The target is a heme-degrading monooxygenase from Bacilli.

Target sequence: MIIVTNTIKVEKGAAEHVIRQFTGANGDGHPTKDIAEVEGFLGFELWHSKPEDKDYEEVVVTSKWESEEAQRNWVKSDSFKKAHGRTKDTREQREDRKGIVGNAIARFEVVHVQNPVIVEK

Starting minibinder sequence: SLSLEEVAYNAAFFYLYFGGVFEENRRQILSYLQRGEEEVRRVLREYFTDEEVEEVIREAKELQ

Folding the sequences together gives this model.
């Protein structure tokens, strides 16, 4: 079981714009809706950080997969490539990338999990 | 520095979610192109259609 992260560094005030690209709030046909049906997909999360003493914010895009092979198979799939075509018409405006300073991709093996005890009333 | 595989995945990530390749990533692609265009095409084709591969390469070359 692995987690793939992309830590996107953004100018202060730009995080909401970036977050909307992953939640579908910016328009129809957001490509991530198909990910829920992909073999080996276990979850997708966005994390938002606003460090007090920095002039930037961070958005961490996370996905969890049964294996590294499952994640790579998705990113190399025809479904993933076809999703690029759906977003092609918006590329000329370039506003969607405004405020992005940089990013870092990391891959993690999940070596231990402990879940809470759920007490039902 | 990122490997060519990592550069290609990052390009595909931004292309999928933002409709284009981030400028620093285009500079990284340009750097690899100067070492050999066929290897860059081979790696990019794993993530992109053939049309998109040529578009990504063209946009990177526009930096120089």
């Amino acid at each position: 079981m692995i987690i793939v992260t992309n830590t996107i560094k953004v100018e202060k005030g730009a995080a909401e714009h970036v977050i909307r690209q992953f939640t579908g709030a910016n328009g129809d046909g957001h490509p991530t809706k198909d990910i829920a049906e992909v073999e080996g997909f276990l979850g997708f999360e966005l994390w938002h950080s606003k460090p007090e003493d920095k002039d930037y914010e961070e958005v961490v895009v996370t996905s969890k997969w049964e294996s590294e092979e499952a994640q790579r198979n998705w990113v190399k799939s025809d479904s993933f490539k076809k999703a690029h075509g759906r977003t092609k018409d918006t590329r000329e405006q370039r506003e969607d990338r405004k405020g992005i300073v940089g990013n870092a991709i990391a891959r993690f093996e999940v070596v231990h999990v402990q879940n809470p005890v759920i007490v039902e009333k | 520095s990122l490997s060519l595989e990592e550069v290609a995945y990052n390009a595909a990530f931004f292309y999928l979610y933002f409709g284009g390749v981030f400028e620093e990533n285009r500079r990284q692609i340009l750097s690899y192109l100067q070492r050999g265009e066929e290897e860059v095409r081979r790696v990019l084709r794993e993530y992109f259609t053939d049309e998109e591969v040529e578009e990504v390469i063209r946009e990177a070359k526009e930096l120089q």

Every structure and every effect on binding described here is computed rather than measured.

What does E5I, in the binder's first helix, do? It is expected to reduce affinity and is set aside. Glu5 forms salt bridges with the target's Arg72 and Lys76, which isoleucine cannot make. Losing that charge pairing may matter, but the variant cannot be placed reliably on the target, so the cause is uncertain.

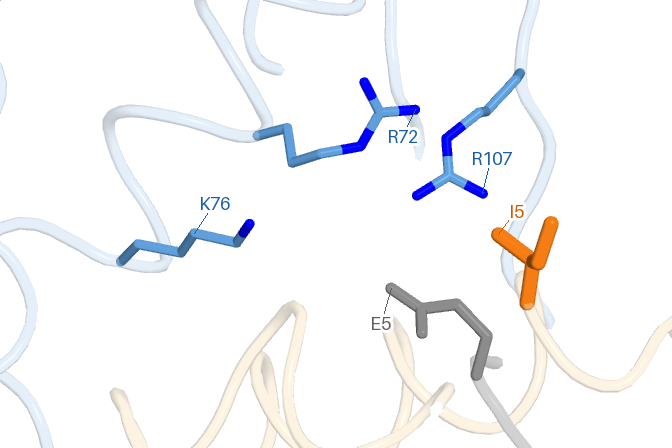
E5I, with the old side chain in gray, the new one in orange, and target residues Arg72, Lys76 and Arg107 in blue. Here and below, any dashes link polar atoms that lie close in one sampled model; the discussion ignores those that don't recur across predictions.

How does N10Q, in the same helix, fare? Predicted affinity is about the same, so Asn10 stays. Both amides hydrogen-bond to the target's Asn103 and rest against its Ile105. The longer glutamine adds packing on Asn103, and binder Ala12 gains a backbone hydrogen bond to target His84, without evident benefit.

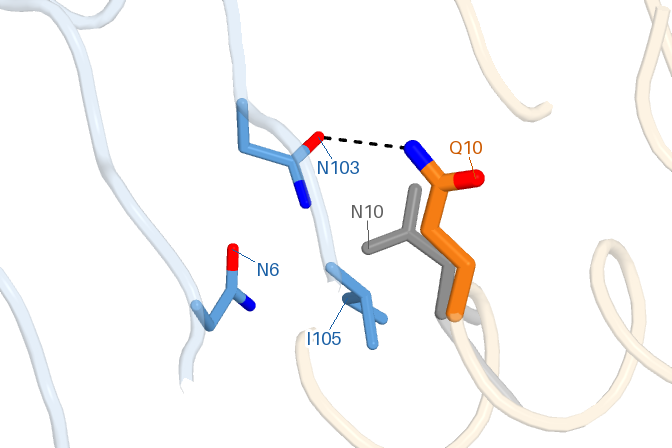
N10Q beside target residues Asn6, Asn103 and Ile105.

What follows from L16F, further along that helix? The design is predicted to bind more weakly and is dropped. Leu16 nestles among the target's Pro31, Trp74, Phe80, Ala83 and His84. A rigid aromatic ring may be too bulky there, though no dependable model of the new complex is available to show it.

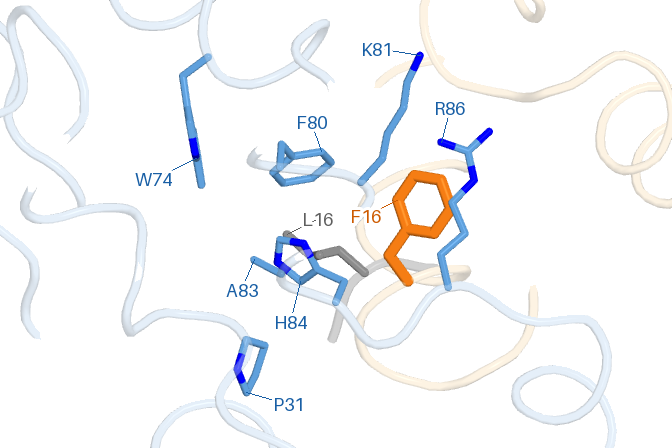
L16F among target residues Pro31, Trp74, Phe80, Ala83 and His84.

What about V21P, in the loop after the first helix? This swap is expected to enhance affinity, and the variant becomes the working design. Val21 only grazes the target's Arg97, whereas Pro21 accepts a backbone hydrogen bond from it. Proline may hold the loop in a suitable shape. Among other shifts, binder Phe22 gains packing on target Asn103 and binder Glu62 pairs with target Arg94, while binder Glu5 loses its bridge to target Arg72.

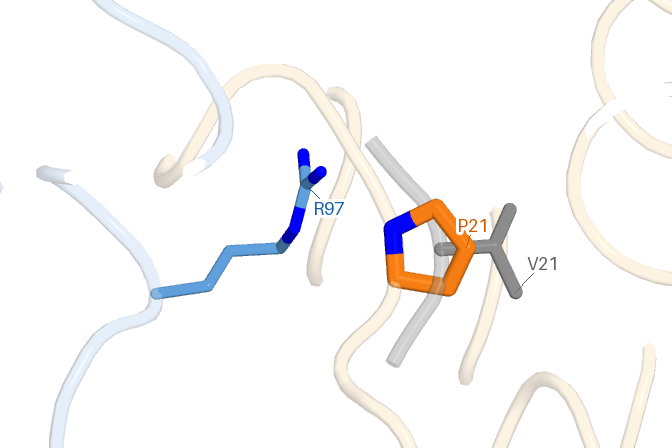
V21P next to target Arg97.

How does Y47D/E52S, spanning the third and fourth helices, compare? It is predicted to bind far more weakly, and neither swap is kept. Tyr47 lies against the target's Val75 and Lys76, while Glu52 packs and hydrogen-bonds with its His84. Shorter side chains plausibly give up these contacts, but the variant's placement is uncertain and the two effects cannot be separated.

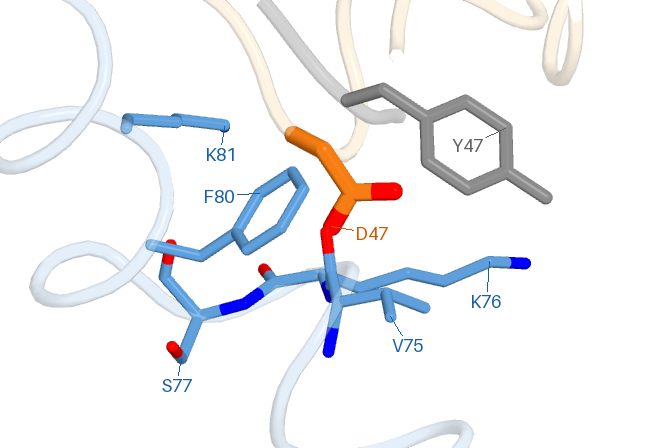
Y47D laid onto the earlier design's pose, near target residues Val75, Lys76 and Phe80.

What happens with Y15S/E52Q, in the first and fourth helices? The pair is predicted to bind more tightly and is carried forward. Tyr15 by now only brushes target Thr87, whereas the small Ser15 sits against target His84. Position 52 trades its His84 contacts for a hydrogen bond to the backbone of target Lys81, something glutamine's amide can donate. Either swap could be responsible. The gain comes despite binder Glu5 losing its bridge to target Lys76, so that pairing appears dispensable.

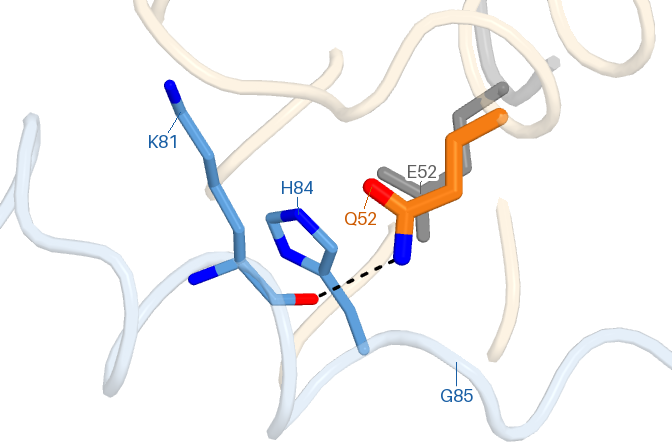
E52Q with target residues Lys81, His84 and Gly85.

Does S15Q change the picture? It is expected to reduce affinity, so Ser15 remains. Both residues pack against target His84, but the neighboring binder Phe14 loses contact with target Ile8. The longer side chain may disturb how the first helix sits.

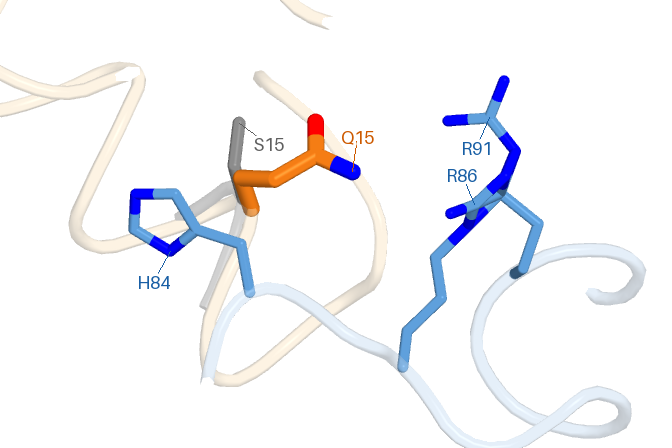
S15Q near target residues His84, Arg86 and Arg91.

What is the effect of E46D, in the third helix? Predicted binding is essentially unchanged, and the working design keeps Glu46. Either acid forms a salt bridge with the target's Lys76, and aspartate also packs against it. With the charge preserved, side-chain length seems to matter little.

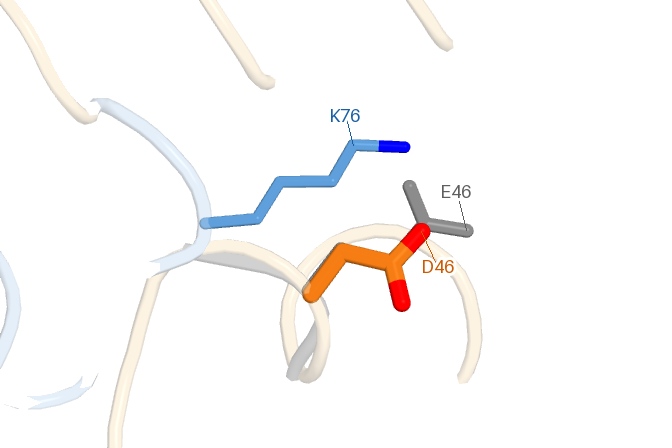
E46D alongside target Lys76.

How does R26L, in the second helix, turn out? The design is predicted to bind more weakly, so Arg26 is retained. That arginine lies near the target's Arg94, another positive charge, while leucine makes no lasting contact with the target. Removing a repulsion would ordinarily help, so the contacts do not explain this result.

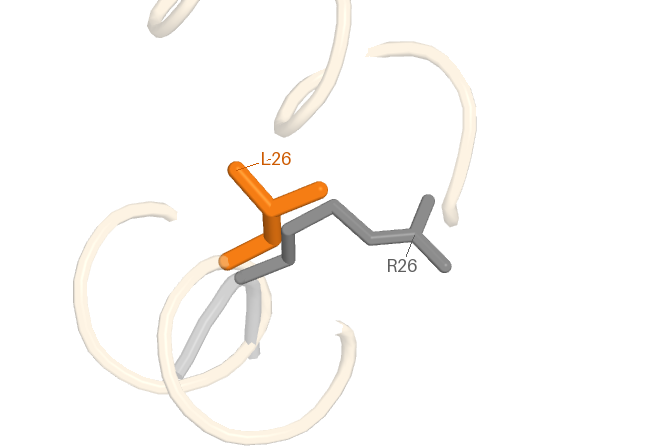
R26L, with the old binder laid onto the new pose and no target residue close enough to draw.

What comes of N10D/G19N, in the first helix and the following loop? Together the swaps are expected to reduce affinity, and both are discarded. Asp10 keeps the hydrogen bond to target Asn103. Gly19 lightly touches the target's Thr87, Gln93 and Arg97, whereas Asn19 hydrogen-bonds to its Asp96. The added charge or the loss of glycine's backbone freedom might outweigh that new bond, but neither is tested alone.

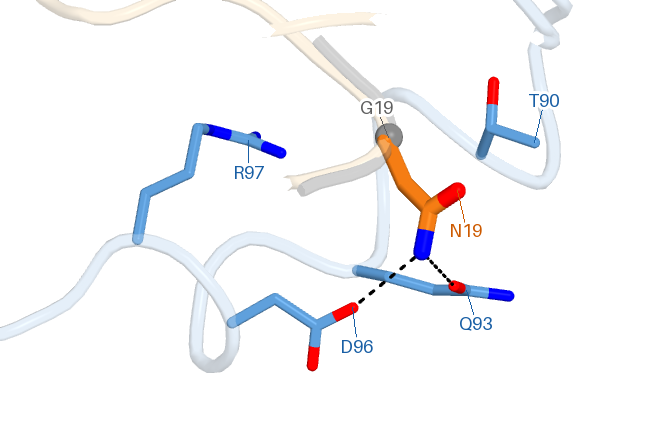
G19N among target residues Thr90, Gln93, Asp96 and Arg97.

Where does F22L, in the same binder loop, lead? It is predicted to bind more tightly and becomes the working design. Like phenylalanine, leucine lies against the target's Arg97, Ile100 and Gly102. Binder Asn10 and Phe18 gain packing on target Ile105 and Asp96, respectively, while binder Pro21 and Glu59 lose polar contacts with target Arg97. Leucine may let the surrounding interface settle differently, though these mixed changes offer no clear explanation.

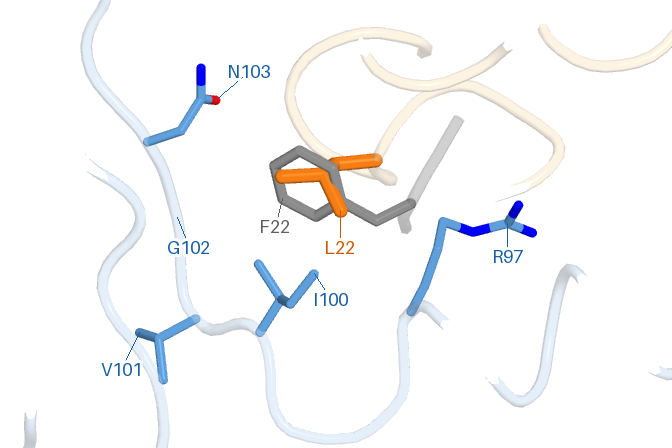
F22L against target residues Arg97, Ile100 and Gly102.

What does N10H/T49E, in the first helix and the loop after the third, bring? It is expected to reduce affinity sharply and is not adopted. His10 still touches target Ile105 but lacks the hydrogen bond to target Asn103. Position 49 only skims target Lys81 with either side chain, and binder Gln52 loses its bond to that lysine's backbone. The missing hydrogen bonds are plausible causes, though neither swap can be blamed individually.

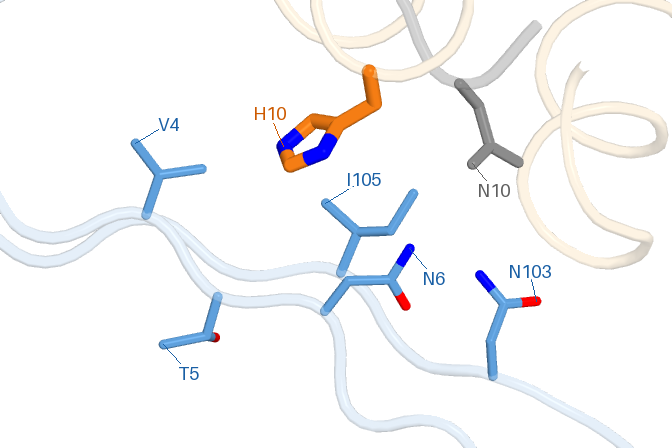
N10H near target residues Val4, Asn6, Asn103 and Ile105.

How does the loop after the first helix respond to G20Y? The design is predicted to bind much more weakly, so Gly20 stays. Tyrosine packs against the target's Arg97, but the backbone hydrogen bonds to that arginine from binder positions 18, 19 and 20 disappear. Glycine probably permits a loop shape that points these backbone groups toward Arg97.

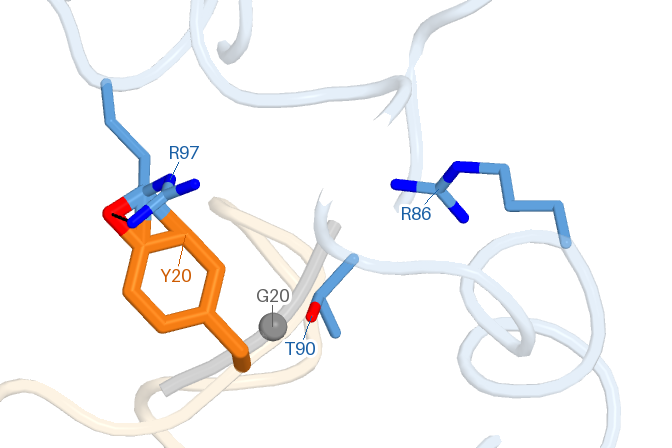
G20Y with target residues Arg86, Thr90 and Arg97.

And what of L22Y, in the same loop? It is expected to enhance affinity and joins the working design. Tyr22 preserves leucine's packing on the target's Arg97, Ile100 and Gly102, and also reaches its Asn103, hydrogen-bonding to both backbone and side chain. Binder Pro21 regains its backbone bond to target Arg97, while binder Phe18 loses its own. Since phenylalanine fares worse than leucine here, the hydroxyl is a likelier source of the gain than the ring alone.

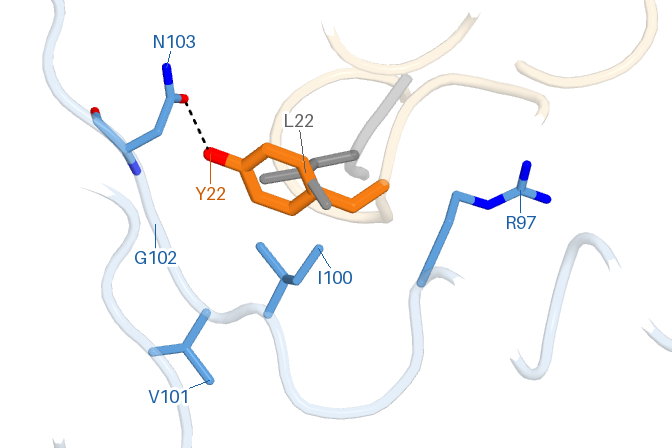
L22Y beside target residues Arg97, Ile100, Gly102 and Asn103.

What happens with Q34R, in the second helix? Expected affinity stays about level, and the swap is left out. Neither side chain keeps in contact with the target, so the new charge presumably has little to act on.

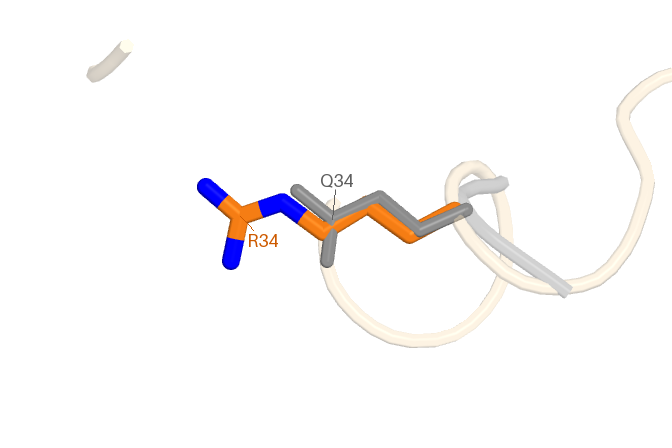
Q34R, with no target residue near enough to be drawn.

How does F48Q, in the loop after the third helix, fare? It is predicted to bind about as tightly, and Phe48 is kept. The ring rests on target His84, whereas glutamine only brushes target Lys81, and binder Thr49 loses its packing on that lysine. These contacts appear to contribute little.

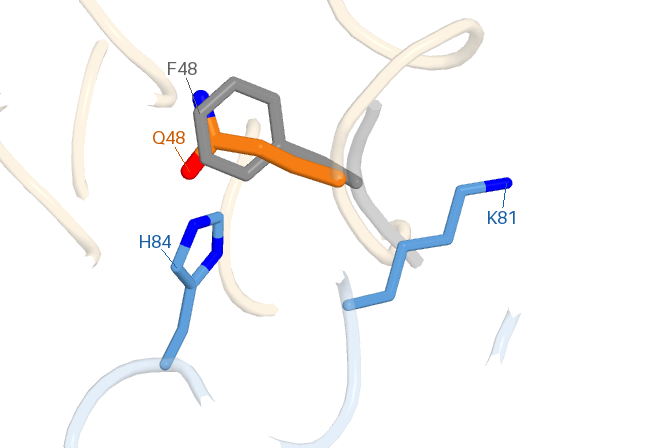
F48Q near target residues Lys81 and His84.

The best design overall carries Y15S/V21P/F22Y/E52Q and is predicted to bind far more tightly than the starting minibinder, with a confidently modelled interface.

Final sequence: SLSLEEVAYNAAFFSLYFGGPYEENRRQILSYLQRGEEEVRRVLREYFTDEQVEEVIREAKELQ

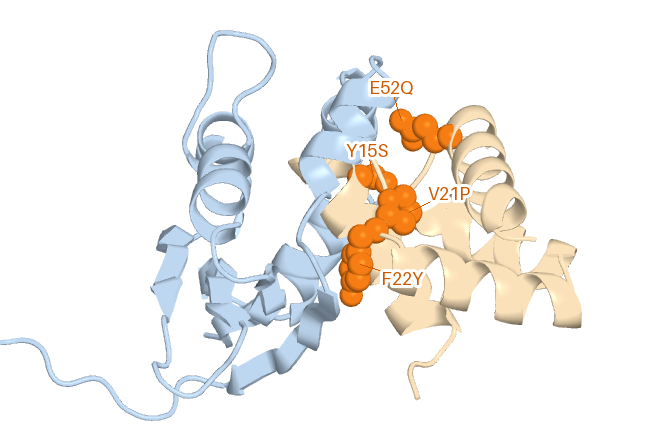
The whole final complex, with the target in pale blue, the binder in pale orange and the side chains changed from the start as orange spheres.

Against this target, the predictions favor a first helix with a hydrophobic, largely aromatic face. Binder Tyr9, Ala12, Phe13, Phe14, Leu16, Tyr17 and Phe18 cover a target surface that includes Ile8, Phe22, Val75, Phe80 and Ile100. Of these binder positions only 16 is varied, and leucine is preferred to phenylalanine. Position 10 suits a neutral amide that bonds to target Asn103, and position 15 does better with serine than glutamine.

In the following loop, the models favor Gly19, Gly20 and Pro21, a stretch that offers backbone hydrogen bonds to target Arg97, and then Tyr22, which combines packing with bonds to target Asn103. Further along the binder, they support keeping Arg26, an acid at 46 facing target Lys76, Tyr47 against target Val75, and Gln52 in combination with Ser15. Positions 34 and 48 tolerate the swaps tried.

The predictions argue against isoleucine at 5, leucine at 26 and N10D/G19N, and most strongly against a bulky tyrosine in place of Gly20 and the pairs Y47D/E52S and N10H/T49E.